The target is a bacterial DUF190 domain-containing protein: MDGAFLRFYVHEGDRLHGKPAWEWLLARANELGIRGGSAFRAMAGFGQHRVLHEDRFFELAGTLTVEVEFIVDDAEAQRLLDIVAQEKLRVFYARIPASFGVIEG

The starting binder is a nanobody, numbered sequentially along its chain: QVQLVESGGGLVQAGGSLRLSCAASGFTYPIDIMRWYRQAPGKEREWVAAIYVSDGATYYADSVKGRFTISRDNAKNTVYLQMNSLKPEDTAVYYCNVRTRRRDGDTDDYWGQGTQVTVSA

Predicted starting complex, target first:
């Protein structure tokens, strides 16, 4: 089956509809019938707007990136992106063409 | 027993129109998405259009956007594909696909046998 590997990058402290953005995104995808998704908390990172610095003594809640990932067909990818686009949160994402399937036992 | 029966295929000249239908029956779980795919000889099957049952939202592949329209009849579990301004490159076997979804989120896909569409120059 052809589709995409869909990856969203949100901040740990970003919130949507009263919950963390990564949690909202997983729940919303599940409601749309997407079969699975995963959220991965970055241990460290930077983006285009980040200044390199050494801050060894503080871990600030909400400053780290959470990657939220799905394997989807093309209709699912378009629908989820449309739903996220309706929110007031600026979200970087990648849509990577992919072939995928289930190996039957 | 689940059944998907496509109809409406045929031979048409470039610039012409066809309307495909897919009648869906025998499903145990609610239908979540109804879709059309197509496969030309020697090529991989490609997605064409989708309609979500919950809110009627529609989505299209770039190659058919503006020319094809997907719609459905809730009372009959039937999905349609109106194909206008047909081109020779639209020649393919067109397949209906239906996805069902359980309350726990588990999904299953079902495929029809296909209907041939041939667009002559």
């Amino acid at each position: 089956m052809d589709g995409a590997f869909l990856r969203f990058y949100v901040h740990e402290g970003d919130r949507l509809h009263g919950k963390p953005a990564w949690e909202w995104l997983l729940a919303r995808a599940n409601e749309l019938g997407i079969r699975g998704g995963s959220a991965f908390r970055a241990m460290a990172g930077f983006g285009q707007h980040r200044v390199l610095h050494e801050d060894r003594f503080f871990e600030l809640a909400g400053t780290l990136t959470v990657e939220v990932e799905f394997i989807v067909d093309d209709a699912e990818a378009q629908r989820l992106l449309d739903i996220v686009a309706q929110e007031k949160l600026r979200v970087f994402y990648a849509r990577i063409p992919a072939s995928f399937g289930v190996i039957e036992g | 027993q689940v059944q998907l029966v496509e109809s409406g295929g045929g031979l048409v000249q470039a610039g012409g129109s066809l309307r495909l239908s897919c009648a869906a029956s025998g499903f145990t779980y609610p239908i979540d998405i109804m879709r059309w795919y197509r496969q030309a000889p020697g090529k991989e099957r490609e997605w064409v259009a989708a309609i979500y049952v919950s809110d009627g939202a529609t989505y299209y592949a770039d190659s058919v956007k503006g020319r094809f329209t997907i719609s459905r009849d809730n009372a009959k579990n039937t999905v349609y594909l109106q194909m206008n301004s047909l081109k020779p490159e639209d020649t393919a076997v067109y397949y209906c696909n239906v996805r069902t979804r359980r309350r726990d989120g588990d999904t299953d896909d079902y495929w029809g046998q296909g209907t041939q569409v041939t667009v002559s120059a």

The site combines a helix carrying D74, A75, E76, Q78, R79 and D82, a helix end at N30, E31 and L32, and the loop residues M1, D2, G33, R35 and D73. The binder's framework W47 rests on target D74, A75 and Q78, and its D55 pairs with target R79. Both chains have an R35, so we will keep the two apart.

Every structure and outcome here is a model's prediction, plausible but untested by experiment. Each candidate mutates the parent, the best binder so far, and is compared with it.

We begin with T107S in CDR3, where the threonine lies against target R35 and hydrogen-bonds to it. Computed binding holds steady, and the parent stays. The serine only grazes that arginine, which suggests the original contact contributes little in this setting.

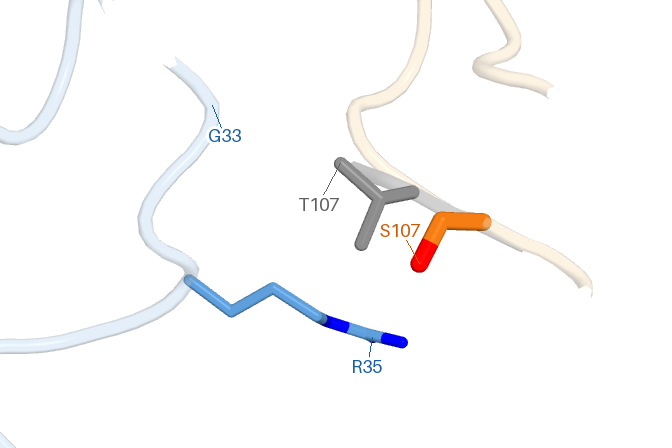
T107S near target G33 and R35, with the old side chain gray, the new one orange and target residues blue, as in all close-ups. In every panel, a dashed line is a polar contact in that particular model; the text follows the consensus of the predictions, so the two can differ.

Next comes R35E+Y52W+D109Y. The binder's R35, in CDR1, forms a salt bridge with target D73; Y52, in CDR2, leans on target R79; and D109, in CDR3, brushes target M1. Computed binding goes down, and the model cannot place the binder reliably. A glutamate facing D73 would turn attraction into repulsion, but with three mutations together that is only a suspicion.

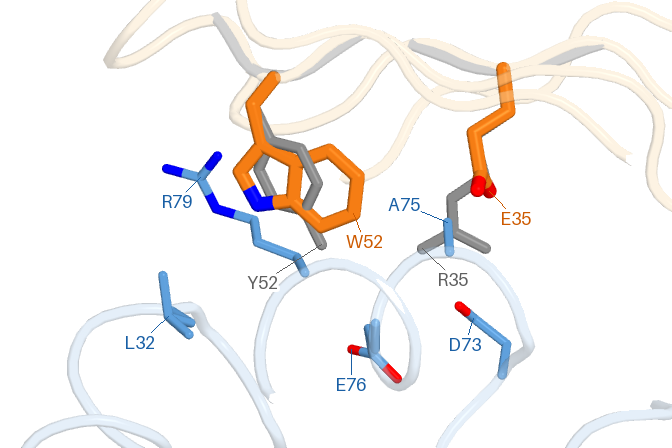
Y52W and R35E laid onto the parent's pose, with target L32, D73, A75, E76 and R79.

In Y52S+A57N+R99H, the tyrosine on target R79 changes along with A57, which skims the same residue, and CDR3's R99, which pairs with target E76. This candidate sends computed binding down and has no dependable pose. Serine offers little packing surface and histidine is shorter than arginine and mostly uncharged, so either could be responsible.

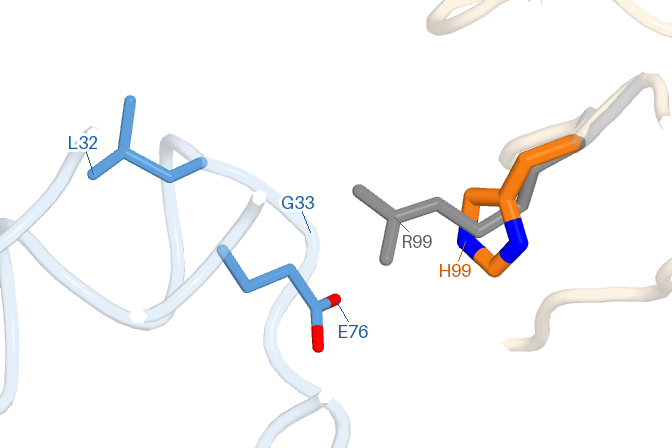
R99H laid onto the parent's pose, with target L32, G33 and E76.

A57G+Y59V shrinks two CDR2 residues: the alanine at the edge of target R79, and the tyrosine lying across target Q78 and R79. Computed binding falls, and the pose is uncertain. Trimming both may leave this parent too little surface against the helix.

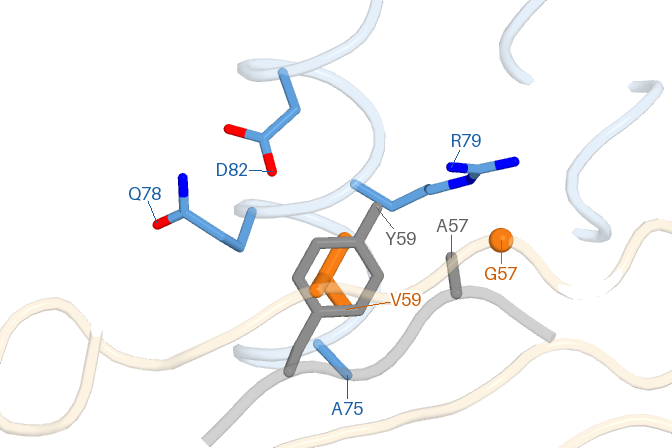
Y59V and A57G beside target A75, Q78, R79 and D82.

Now we take Y52W alone, replacing the tyrosine that sits on target R79. Computed binding goes up sharply, and this becomes the parent. The tryptophan keeps R79 and also reaches target L32 and E76, while the binder's Y59 gains packing and a hydrogen bond with target D82. The larger ring probably helps by spanning the two helices, covering a leucine and the hydrocarbon stems of charged side chains. The earlier drop with R35E+Y52W+D109Y therefore points to the other two mutations.

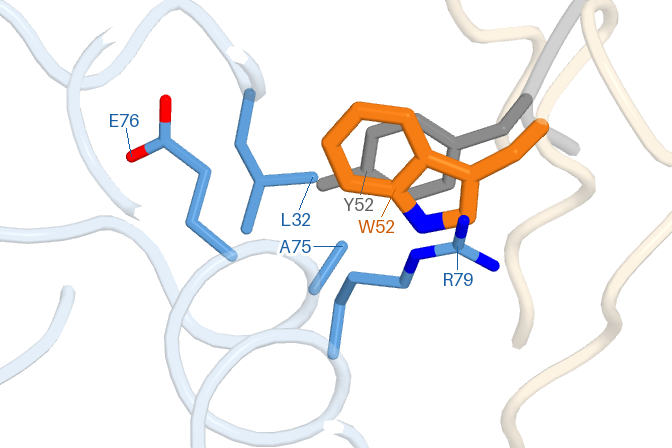
Y52W among target L32, A75, E76 and R79.

W52Y+Y59K+R99L alters that tryptophan, the tyrosine on target Q78, R79 and D82, and the arginine that pairs with target E76, touches G33 and bonds to the L32 backbone. There is a large fall in computed binding, with no trustworthy pose. Undoing the tryptophan could explain much of it, though leucine also forfeits a salt bridge and lysine brings positive charge near target R79.

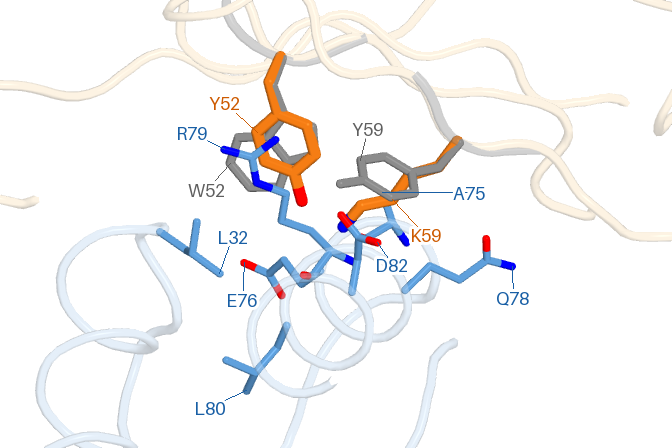
W52Y and Y59K laid onto the parent's pose, with target L32, A75, E76, Q78, R79 and D82.

With Y59V alone, we swap out the ring that covers target Q78, R79 and D82 and hydrogen-bonds to the last of these. Computed binding hardly moves, so the parent is kept. Valine settles on target A75, Q78 and R79. In CDR3, R99 and R101 lose their bonds to the target backbone from N30 to L32, and R101 finds that of G33. Compact nonpolar packing seems able to stand in for the D82 bond.

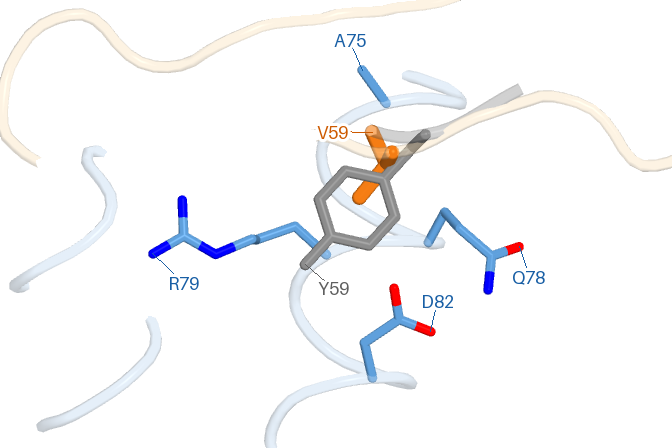
Y59V against target A75, Q78, R79 and D82.

Consider D32N+Y59V+T107S. In this parent, CDR1's D32 sits at the fringe of target L32, Y59 covers Q78, R79 and D82, and T107 only grazes G33. Up goes computed binding, and all three mutations are carried forward.

Valine again lies on target A75, Q78 and R79, S107 bonds to target R35 through both side chain and backbone, and N32 lightly touches target L32 and G33. Elsewhere, W52 takes up a hydrogen bond to the target's L32 backbone as R99 lets go of it, R99 adds a salt bridge to target D73, and A57 closes on target R79. Removing a negative charge near an acidic surface may help, but D32N is not tested alone, so the credit belongs to the combination.

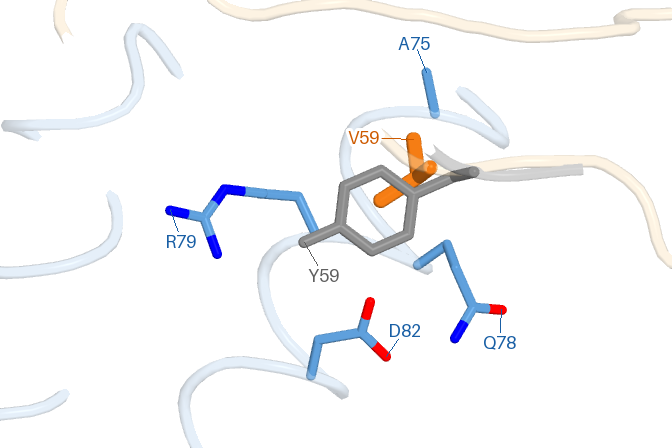
Y59V with target A75, Q78, R79 and D82.

V59Q+D108E changes the valine on target A75, Q78 and R79, and a CDR3 aspartate in glancing contact with target R35. Computed binding goes down. Glutamine recovers the hydrogen bond to target D82 but leaves A75, the binder's Y60 backbone bonds to target Q78, and E108 makes no lasting contact. Exposed hydrogen bonds compete with water and may not repay lost packing, although the glutamate could share the blame.

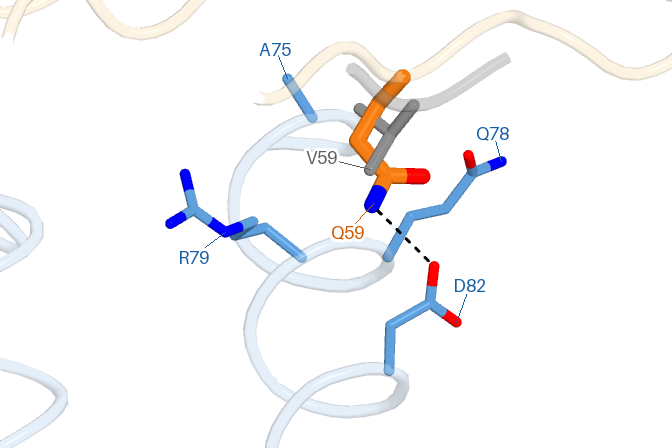
V59Q beside target A75, Q78, R79 and D82.

Then there is R35E by itself, at the binder arginine that pairs with target D73. Computed binding plunges, and no reliable pose emerges. Here the mutation is isolated, and the likely cause is a negative charge brought up to a patch that already holds D73, D74 and E76.

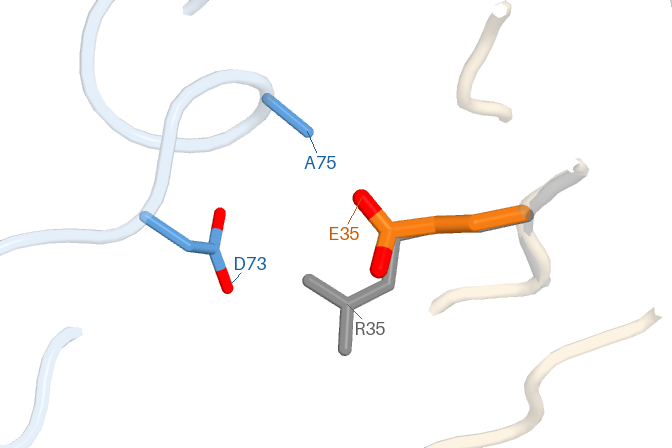
R35E laid onto the parent's pose, with target D73 and A75.

R35E+D109Y combines that replacement of D73's partner with a change to the aspartate brushing target M1. Again computed binding is far lower and the binder's placement is unresolved. The tyrosine offers no rescue, and the charge reversal is probably enough to explain the loss.

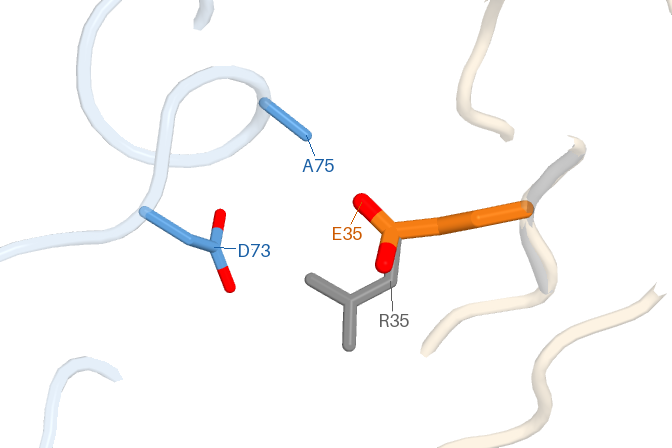
R35E laid onto the parent's pose, near target D73 and A75.

We turn to W52F+S107D. The tryptophan now bonds to the target's L32 backbone and rests on A75, E76 and R79, while the serine bonds to target R35. The pair drives computed binding steeply down, leaving no credible pose. Phenylalanine is smaller and lacks tryptophan's ring NH, a plausible cost. Aspartate might suit target R35, but it also adds negative charge to a binder facing an acidic site, and the two effects cannot be separated.

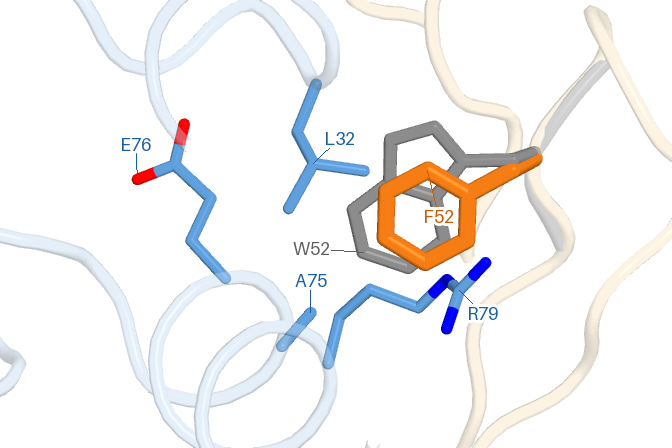
W52F laid onto the parent's pose, with target L32, A75, E76 and R79.

R35E+R99H replaces two binder arginines: R35, paired with target D73, and R99, paired with D73 and E76 while lying near the target's own R35. Computed binding drops a long way, and the model settles on no pose. Any relief of repulsion from target R35 seems outweighed by the lost salt bridges. Since R35E is so costly alone, we learn little about the histidine.

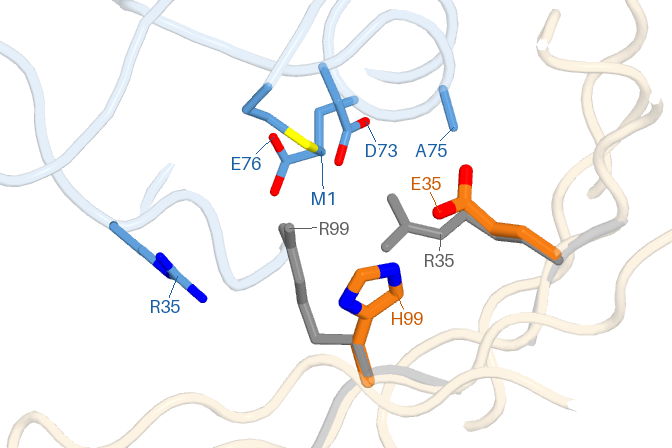
R99H and R35E laid onto the parent's pose, with target R35, D73, A75 and E76.

In CDR2, S54F+A57G changes a serine with no regular target contact and the alanine resting on target R79. Computed binding rises, and we have a new parent. The phenylalanine lies on target E31 and L32, while the glycine keeps only a faint touch on R79. Extra nonpolar cover beside W52 is the natural explanation, although neither mutation is tested singly and the glycine may help the loop adjust.

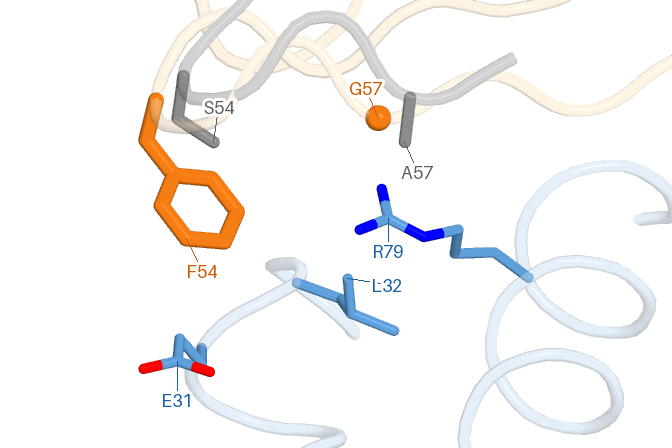
S54F and A57G with target E31, L32 and R79.

R35W+R99K addresses the binder arginines that pair with target D73 and, in R99's case, E76 as well. A heavy loss of computed binding follows, with no convincing pose. Tryptophan brings bulk without charge, and lysine keeps the charge but lacks arginine's broad, flat bonding group. It appears that merely avoiding a negative residue here is insufficient, though we cannot say which mutation costs more.

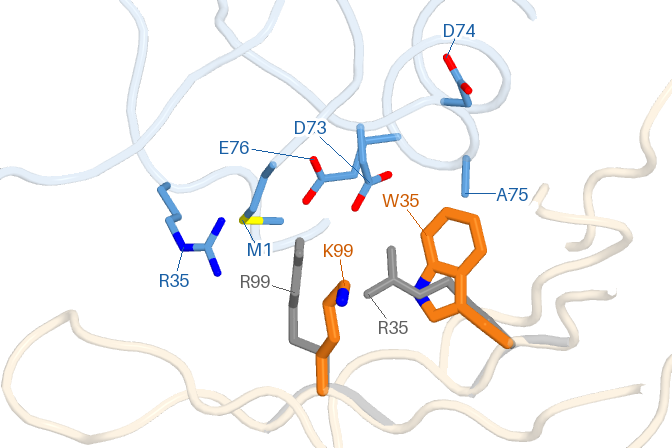
R99K and R35W laid onto the parent's pose, with target R35, D73, D74, A75 and E76.

I33R+F54I+R101I involves all three loops. CDR1's I33 skims target L32 and E76, F54 covers target E31 and L32, and R101 lies on target G33 and bonds to the side chain and backbone of N30. Computed binding goes down, so the parent stands. R33 forms salt bridges with target D73 and E76, and the binder's D55 gains one with target R28. However, I54 retains only E31, and I101 just brushes G33. The new charge pairs apparently fail to make up for the lost cover on L32 and bonds to N30.

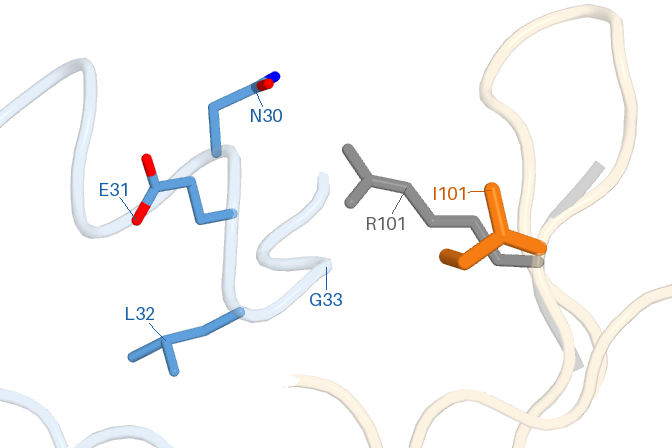
R101I beside target N30, E31, L32 and G33.

The best design overall carries D32N+Y52W+S54F+A57G+Y59V+T107S: QVQLVESGGGLVQAGGSLRLSCAASGFTYPINIMRWYRQAPGKEREWVAAIWVFDGGTVYADSVKGRFTISRDNAKNTVYLQMNSLKPEDTAVYYCNVRTRRRDGDSDDYWGQGTQVTVSA

Its computed binding is far above that of the start, and its interface is predicted with moderate confidence. In it, the binder's N32 also bonds to the target's L32 backbone, while framework E44 still sits near the like-charged target D2.

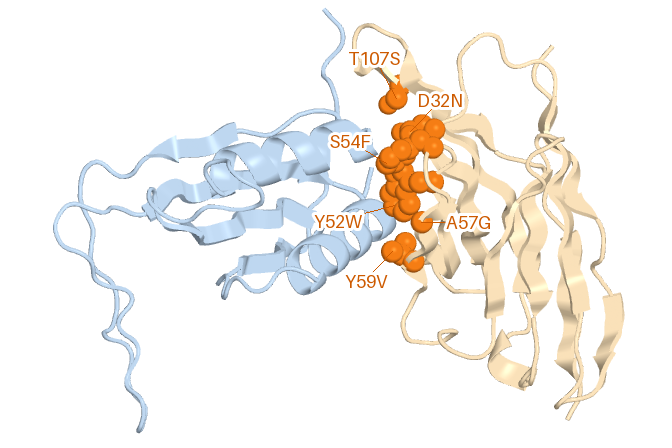
The whole final complex, with the target pale blue, the binder pale orange and side chains that differ from the start as orange spheres.

So what does this target want? The predictions favor tryptophan at binder position 52, spanning target L32 and the helix face at A75, E76 and R79, and this is the clearest single gain. Beside it they favor phenylalanine at 54 on target E31 and L32, seen together with glycine at 57. Position 59 accepts valine or tyrosine once W52 is present. W47 and D55 hold their places on the helix, though neither is varied.

For the acidic patch at target D73 and E76, the predictions favor arginines at binder positions 35 and 99, with the firmer evidence at 35. At the rim, the preferred combination has a neutral asparagine at 32, arginine at 101 reaching target N30, and serine at 107 bonding to target R35.

Above all, they argue against negative charge at binder position 35. Smaller side chains at 52 and replacements of R99 also fare poorly, though those changes come bundled with others. And an added hydrogen bond or salt bridge does not guarantee better computed binding when existing contacts are given up for it.